# An antibody Fv against a bacterial phosphotransferase

The target is a bacterial phosphoenolpyruvate–glycerone phosphotransferase, or possibly one domain of it. The binding site is a largely helical surface, bordered by loops, where hydrophobic side chains lie among acidic ones.

Target sequence: MTESHAEAAAQTLRTDLVGIVVVSHSRPLARAAVELASEMVQADSRPTIRIAAGLDEHTLGTDAAAVSSAVEELSGCPGILVLVDLGSSILSAEMAGEFLGPEVSAKMRISPAPLVEGLLVAAITASTGVDLEAVASEAARALEPKQKQIG

Starting Fv: VH: QVQLQQSGPRLVRPSQTLSLTCAISGDSGIFGVSVDSWIRQSPSRGLEWLGRTVSKPPSANKYAVSVESRITVNPDTSRNQFTLQLNSVTPEDTALYYCARLGKFPLGMLVLDYWGQGTLVTVSS VL: QSALTQPASVSGSPGQSITISCTGTSSDIGRYDVVHWYQQHPDKAPKVLLYENSYRASGVSSRFSGSKSGNTASLTISGLQAEDQADYHCQSLAGVLVYVFGGGTKLTVL

Backbone model:
Amino acid sequence: MTESHAEAAAQTLRTDLVGIVVVSHSRPLARAAVELASEMVQADSRPTIRIAAGLDEHTLGTDAAAVSSAVEELSGCPGILVLVDLGSSILSAEMAGEFLGPEVSAKMRISPAPLVEGLLVAAITASTGVDLEAVASEAARALEPKQKQIG
Amino acid sequence: QVQLQQSGPRLVRPSQTLSLTCAISGDSGIFGVSVDSWIRQSPSRGLEWLGRTVSKPPSANKYAVSVESRITVNPDTSRNQFTLQLNSVTPEDTALYYCARLGKFPLGMLVLDYWGQGTLVTVSS
Amino acid sequence: QSALTQPASVSGSPGQSITISCTGTSSDIGRYDVVHWYQQHPDKAPKVLLYENSYRASGVSSRFSGSKSGNTASLTISGLQAEDQADYHCQSLAGVLVYVFGGGTKLTVL
């Protein structure tokens, strides 16, 4: 009796909450970030998080078609926040918007937040049921607490 | 192994429409979406991107500003091909025309990885 | 919109190093931070040489290297060989899935 460990973080589709797509060159990195963020949110209020990362478990890269597919899976959500790791994953997320119809594309927003801090803040904020603008605004400020502590 | 095969006339009279076809074979389908472009090359201008189409959704065509009033790129996904139509040609449109397909991204962003063999089109009376 | 700027020609002797520049603007190279290089031998289609500024395509010799600073990218060929005689083109983005090429550089190996 074994579930795939790859799917542990992407279980429940919550169309009542803002959805989150994680775009990264590294699938292991994305999976670990989602596992961390998921621990900060109770299972019964956790937003749906999908991963579009790597070409396989060990091959780095991004795939704009995979990003568009992940966004389409969340098209029932009131909004979709897209988090990215490096500059070229930004381009993949932008390309994915070109592959989507205007209705779904209008629901998505690419965040400038750092991936890990932004994902933690986005997951917590989305769990409260607020809209995409509120989730995106809080995620964009994810660096502030760390910066304050460093000084 | 992806292969692009071009066809179309090599001589076109001024004011007529230049039409070229690019047929694509060998695509495994692991991409799910394709981005296909026309590019031309001349001694005076080098390589010049003309426009592209996206297989999903089909409404996402984009064209270079220099030709946008005269160009249409038409996908035919059922036959795995796409066409170039360039209206009202002049001798300045004489060039070697290439079709190209965007490669998948193991490590390369927006690389034109697959190219047709080229078609030299002369616009002359 | 505007083509990227490359020198029209460069030349070198076998064994020497040469560099080809590719200059854009803040709205293409500067914004997208991506330059690809294509090698084109006579009567052949262009072939990917370098991608994302500095990564070599499969089978490309380590004699080829690339860099980018600001709005300018550079292709360097060390240990020049006769087979390197070709046209070299740089490419960047002018928008999402909107491409721009340089004018091309003819390399002559003397």

Every structure and binding outcome described here comes from computation, with nothing measured. Binder residues are marked VH or VL, and unmarked residues belong to the target. Numbering runs sequentially along each chain and follows no antibody scheme.

In the starting model, VH Val33, Val35 and Val54 gather around target Phe99. VL Leu93, Val96 and Leu97 cover target Leu91, Glu94, Met95 and Glu98. Salt bridges join VH Arg52 to Glu98, VH Lys56 to Glu72, and VH Lys104 to Asp63. Each step is compared with the parent sequence, meaning the best design so far.

## CDR-H2 and the VL contacts with Leu91

In CDR-H2, VH Pro57 grazes Phe99, while VH Ala60 has no consistent partner on the target. What comes of changing VH proline 57 to tyrosine and VH alanine 60 to tryptophan together?

Predicted affinity falls sharply, and the parent sequence stays. The complex cannot be modelled with confidence, so the new contacts are unknown. Two large rings may crowd the loop, or losing proline may alter its shape, but neither edit can be blamed alone.

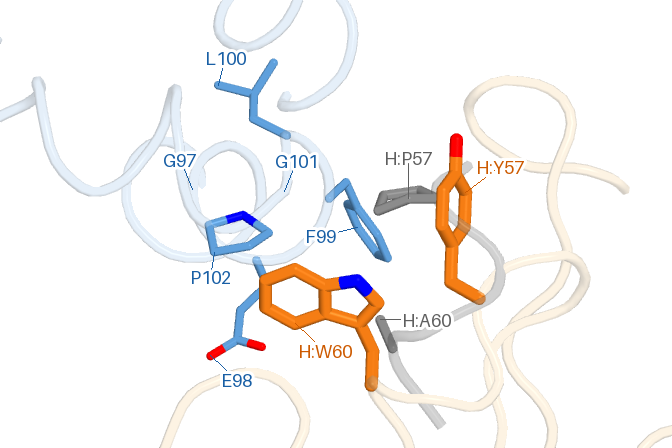
VH proline 57 to tyrosine and alanine 60 to tryptophan, with old side chains in gray, new ones in orange and target Gly97 through Pro102 in blue. Dashes in these pictures mark polar contacts in a single prediction; the description keeps to bonds found in a majority of the models.

VH Lys56, in the same loop, pairs its positive charge with Glu72. How does the design respond to VH lysine 56 to tyrosine?

The edit is computed to be strongly unfavorable and is dropped. No reliable pose emerges. A rigid aromatic ring may fit poorly here; the charge also disappears, but this step cannot show whether that matters.

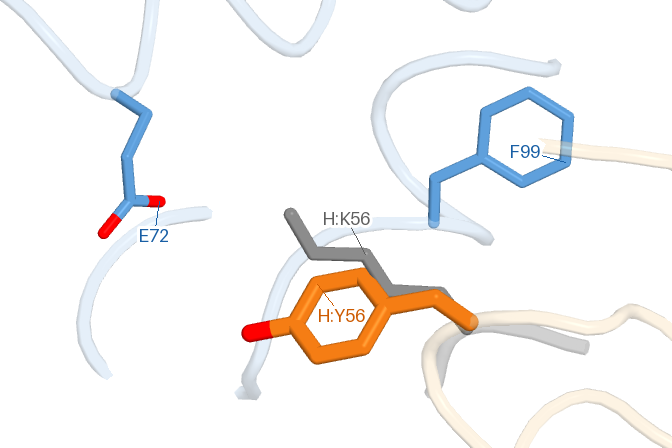
VH lysine 56 to tyrosine, with target Glu72 and Phe99.

Target Leu91 is brushed by VL Tyr32 in CDR-L1 and met more closely by VL Leu93 in CDR-L3. What follows from VL tyrosine 32 to phenylalanine plus VL leucine 93 to proline?

This variant is expected to be a weaker binder, so neither edit is kept. Its placement on the target is uncertain. Proline offers less hydrophobic reach than leucine and restricts the backbone, which could disturb CDR-L3, though the missing tyrosine hydroxyl may also contribute.

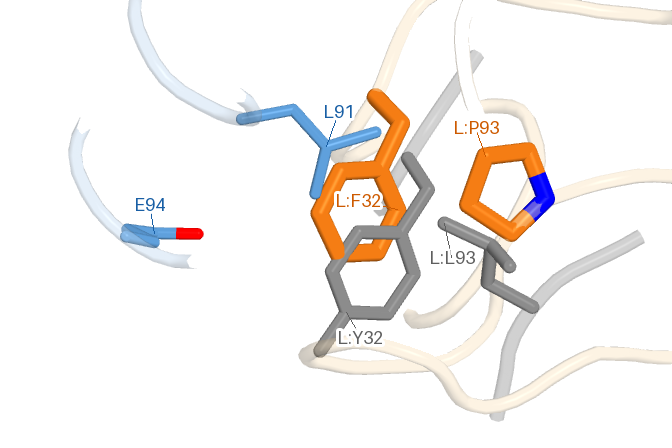
VL tyrosine 32 to phenylalanine and leucine 93 to proline, with target Leu91 and Glu94.

## CDR-H3, CDR-H1 and their surroundings

VH Leu107 sits in CDR-H3 without lasting contact with the target. What is the effect of VH leucine 107 to asparagine?

Predicted affinity rises, and the edit enters the parent sequence. VH Asn107 lightly touches the loop residues Leu55, Gly61 and Thr62, while VH Val33 leaves Ala65 and VH Met109 leaves Ser88. A small amide may suit this partly polar loop better than leucine does, although such light contacts explain the gain only in part.

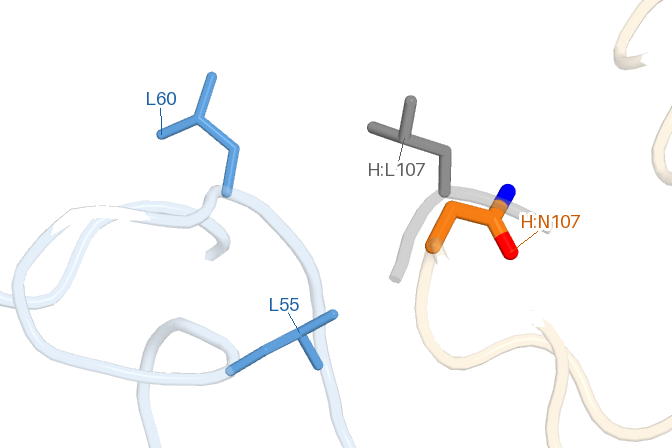
VH leucine 107 to asparagine, with target Leu55 and Leu60.

In CDR-H1, VH Val35 rests against the ring of Phe99. How does VH valine 35 to isoleucine fare?

It is predicted to diminish binding, and valine stays. The isoleucine still meets Phe99, but VL Val96 loses its packing against Glu98. The extra carbon may nudge the target helix in a space that valine already fills.

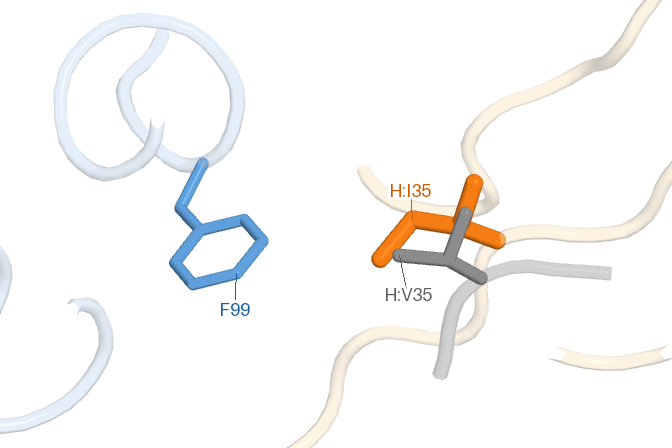
VH valine 35 to isoleucine, with target Phe99.

VH Gly108 in CDR-H3 skims Leu55 and Thr62, and VL Glu52 in CDR-L2 just reaches Ser88. What happens with VH glycine 108 to histidine and VL glutamate 52 to leucine?

The pair is predicted to be deleterious and is set aside. Neither new residue holds a contact with the target. VH Val35 also comes off Phe99, and the salt bridge from VH Lys104 to Asp63 breaks. CDR-H3 may depend on glycine's small size or flexibility, but the two edits are not separated here.

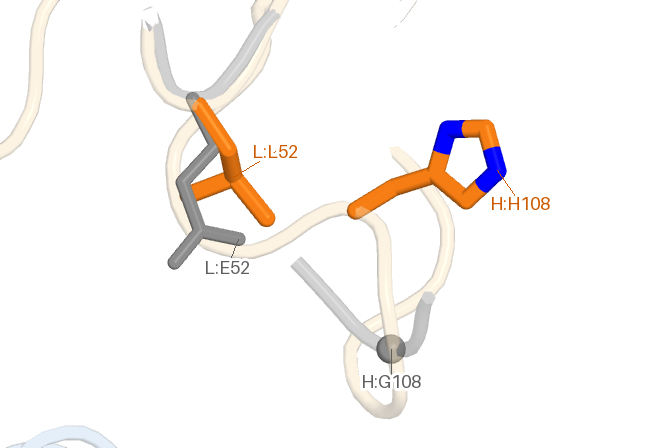
VH glycine 108 to histidine and VL glutamate 52 to leucine, with the old binder overlaid on the new pose and no target residue near enough to draw.

In the current parent sequence, VH Phe31 of CDR-H1 lies against Ala65. Where does VH phenylalanine 31 to glycine lead?

The result is expected to be a stronger binder and becomes the parent sequence. VH Gly31 makes no persistent target contact, so contacts do not explain the gain. Perhaps the ring is awkward to accommodate, or glycine lets the loop settle more easily.

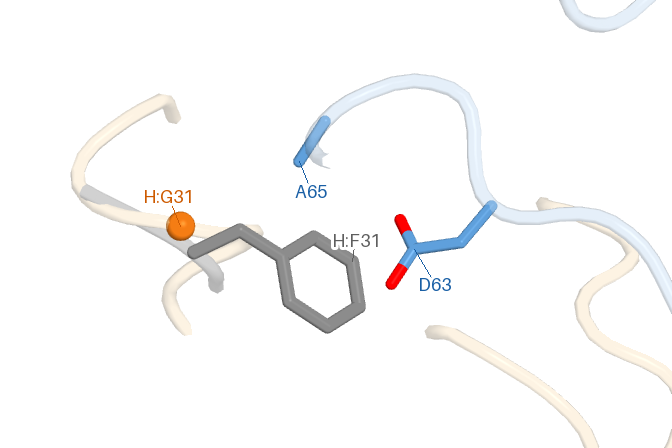
VH phenylalanine 31 to glycine, with target Asp63 and Ala65.

Back in CDR-H3, VH Asn107 has glancing contacts with Leu55, Gly61 and Thr62. What does VH asparagine 107 to threonine do?

The edit is computed to be unfavorable, so asparagine remains. VH Thr107 forms a backbone-to-backbone hydrogen bond with Thr62, but VH Pro57 loses its packing against Leu100. Threonine branches close to the backbone and may reposition the loop at a cost elsewhere. Polarity alone does not seem to be enough here.

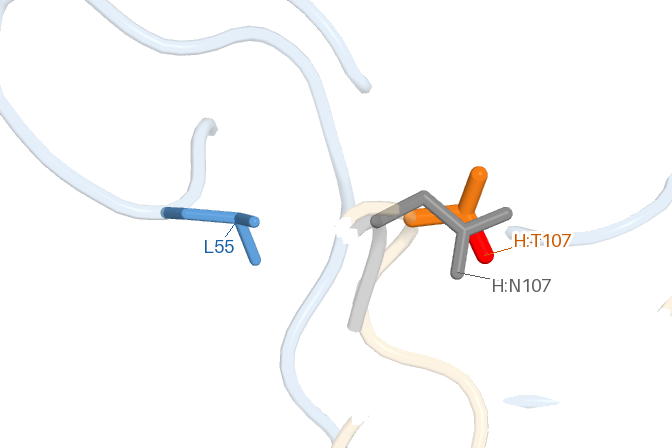
VH asparagine 107 to threonine, with target Leu55.

Next door, VH Gly108 still sits at the edge of Leu55 and Thr62. What is the outcome of VH glycine 108 to phenylalanine?

Predicted affinity falls, and glycine is retained. The ring finds no stable partner on the target, although VH Lys56 regains its salt bridge with Glu72. Because this edit comes alone, it supports the inference that the position needs a small or flexible residue.

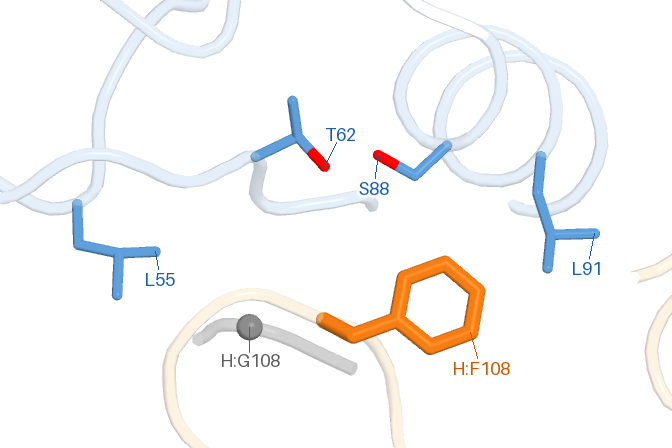
VH glycine 108 to phenylalanine, with target Leu55, Thr62, Ser88 and Leu91.

VH Pro106, also in CDR-H3, makes faint contact with Leu55. How does VH proline 106 to valine compare?

It is predicted to be deleterious and is not carried forward. Several contacts nevertheless appear: the valine settles against Leu55, VH Phe105 meets Met95 and Phe99, and the backbones of VH Asn107 and target Thr62 share a hydrogen bond. However, VH Lys104 loses its salt bridge with Asp63. Proline may hold a loop shape that supports this bridge and is worth more than the added packing.

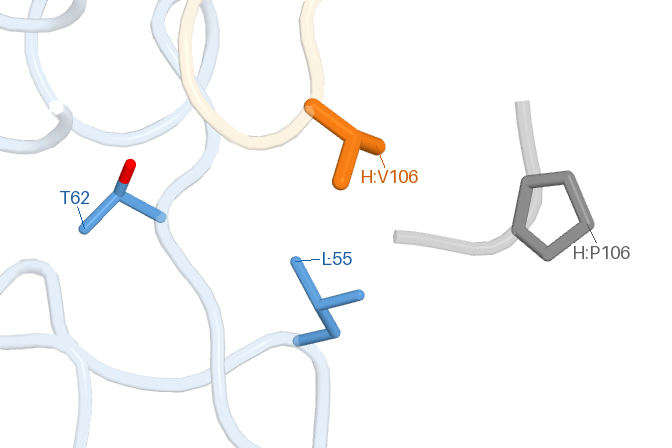
VH proline 106 to valine, with target Leu55 and Thr62 and the old binder overlaid on the new pose.

## The target surface from Glu94 to Gly101

In CDR-H2, VH Arg52 forms a salt bridge with Glu98, and VH Ala60 does not steadily engage the target. What results from VH arginine 52 to asparagine together with VH alanine 60 to asparagine?

The pair is predicted to boost binding, and both edits join the parent sequence. VH Asn52 has no regular target contact, while VH Asn60 hydrogen-bonds to both the backbone and the side chain of Glu98. A short amide may hold this residue more precisely than a long, flexible arginine, though the gain belongs to the two edits jointly.

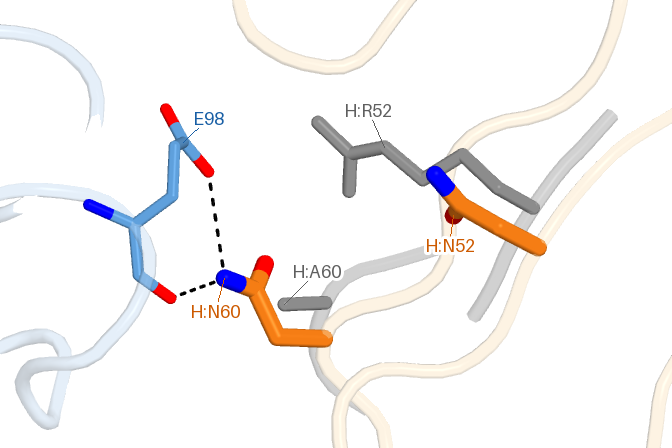
VH arginine 52 to asparagine and alanine 60 to asparagine, with target Glu98.

VL Tyr99 in CDR-L3 touches Met95 lightly. What follows from VL tyrosine 99 to methionine?

The variant is expected to be a much weaker binder, and tyrosine stays. The methionine keeps no contact with the target, and the pose shifts: VH Pro57 leaves Phe99, Leu100 and Gly101, while VH Pro58 moves onto Gly101. The tyrosine probably braces the binder's own loops, a role its slight target contact would not reveal.

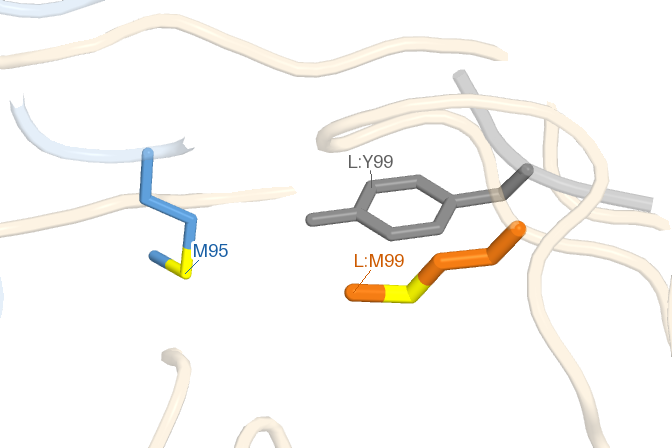
VL tyrosine 99 to methionine, with target Met95.

In the same loop, VL Val96 nestles among Glu94, Met95 and Glu98. What is the effect of VL valine 96 to lysine?

Predicted affinity falls steeply, so the edit is rejected. The lysine lies against both glutamates without a modelled salt bridge, and the Met95 contact is gone. Despite its acidic neighbors, this spot appears to favor a compact hydrophobic side chain.

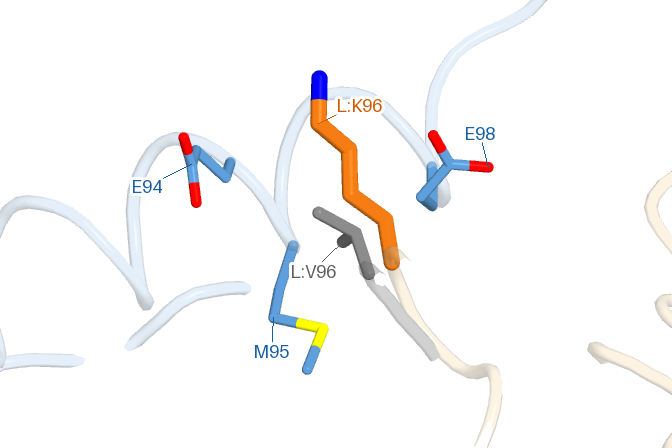
VL valine 96 to lysine, with target Glu94, Met95 and Glu98.

In the present parent sequence, VH Lys56 of CDR-H2 only grazes Glu98 and Phe99. How does VH lysine 56 to isoleucine fare?

It is predicted to be roughly neutral, and the parent sequence is unchanged. The isoleucine presses against Phe99 and Leu100, while VH Pro57 gives up those residues and Gly101, so one contact seems to replace another. The positive charge looks dispensable in this background, suggesting that tyrosine's earlier penalty may reflect its shape or the different parent sequence.

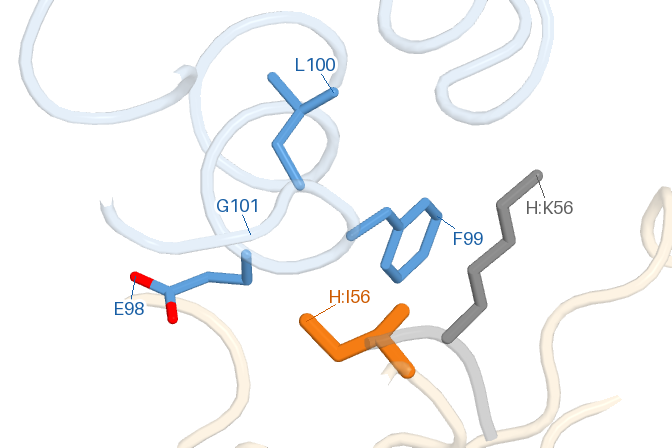
VH lysine 56 to isoleucine, with target Glu98 through Gly101.

Its neighbor VH Pro57 covers Phe99, Leu100 and Gly101, where the target helix runs into a loop. What does VH proline 57 to methionine do?

Predicted affinity is about the same, and proline stays. Methionine keeps the Leu100 and Gly101 contacts but not Phe99, and VH Asn60 loses its hydrogen bond to the Glu98 side chain. A flexible nonpolar residue can apparently do much of proline's job here.

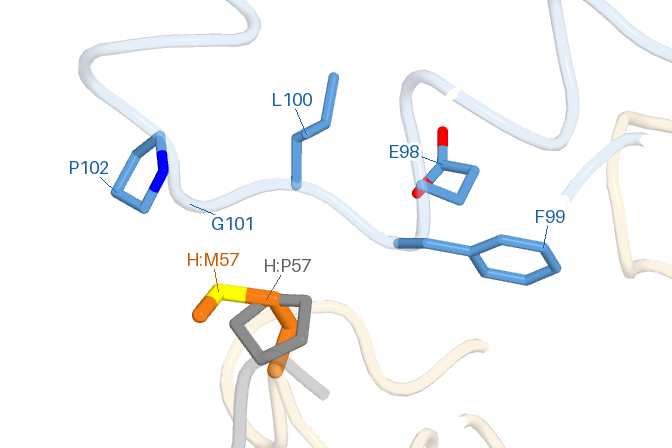
VH proline 57 to methionine, with target Glu98 through Pro102.

## The whole interface

The best design carries four VH edits: phenylalanine 31 to glycine, arginine 52 to asparagine, alanine 60 to asparagine and leucine 107 to asparagine. It is expected to be a far stronger binder than the starting Fv, and its interface is modelled with confidence.

Its sequence: VH: QVQLQQSGPRLVRPSQTLSLTCAISGDSGIGGVSVDSWIRQSPSRGLEWLGNTVSKPPSNNKYAVSVESRITVNPDTSRNQFTLQLNSVTPEDTALYYCARLGKFPNGMLVLDYWGQGTLVTVSS VL: QSALTQPASVSGSPGQSITISCTGTSSDIGRYDVVHWYQQHPDKAPKVLLYENSYRASGVSSRFSGSKSGNTASLTISGLQAEDQADYHCQSLAGVLVYVFGGGTKLTVL

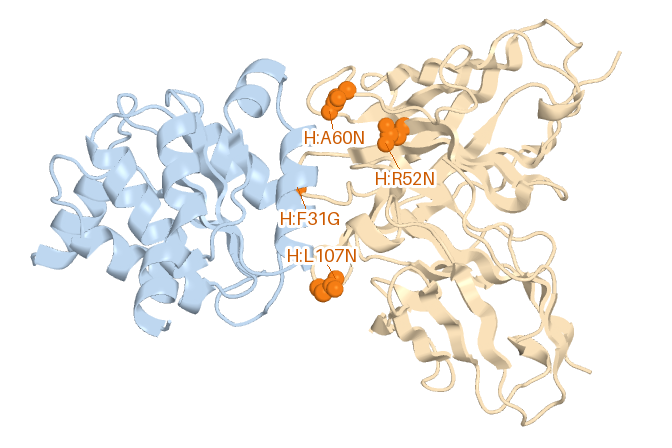
The final complex, with the target in pale blue, the binder in pale orange and side chains that differ from the start as orange spheres.

The predictions favor closely fitted nonpolar side chains along the target helix from Leu91 to Phe99. VH Val33, Val35, Val54 and Pro57 surround target Phe99, VL Val96 and Leu97 cover target Met95, and VL Leu93 and VH Met109 meet target Leu91. The acidic residues take polar or positive partners: Glu98 pairs with VH Asn60 and the framework residue VH Lys62, Glu94 with VL Arg31, and Asp63 with VH Lys104.

They also favor several residues with little or no target contact, namely VH Gly31, Pro106, Asn107 and Gly108, and VL Tyr99. VH positions 56 and 57 tolerate isoleucine and methionine, respectively, with no predicted gain. The models argue against tyrosine at VH 56, added bulk at VH 35 or VH 108, lysine at VL 96, and CDR-H3 edits that gain packing while giving up the salt bridge to Asp63.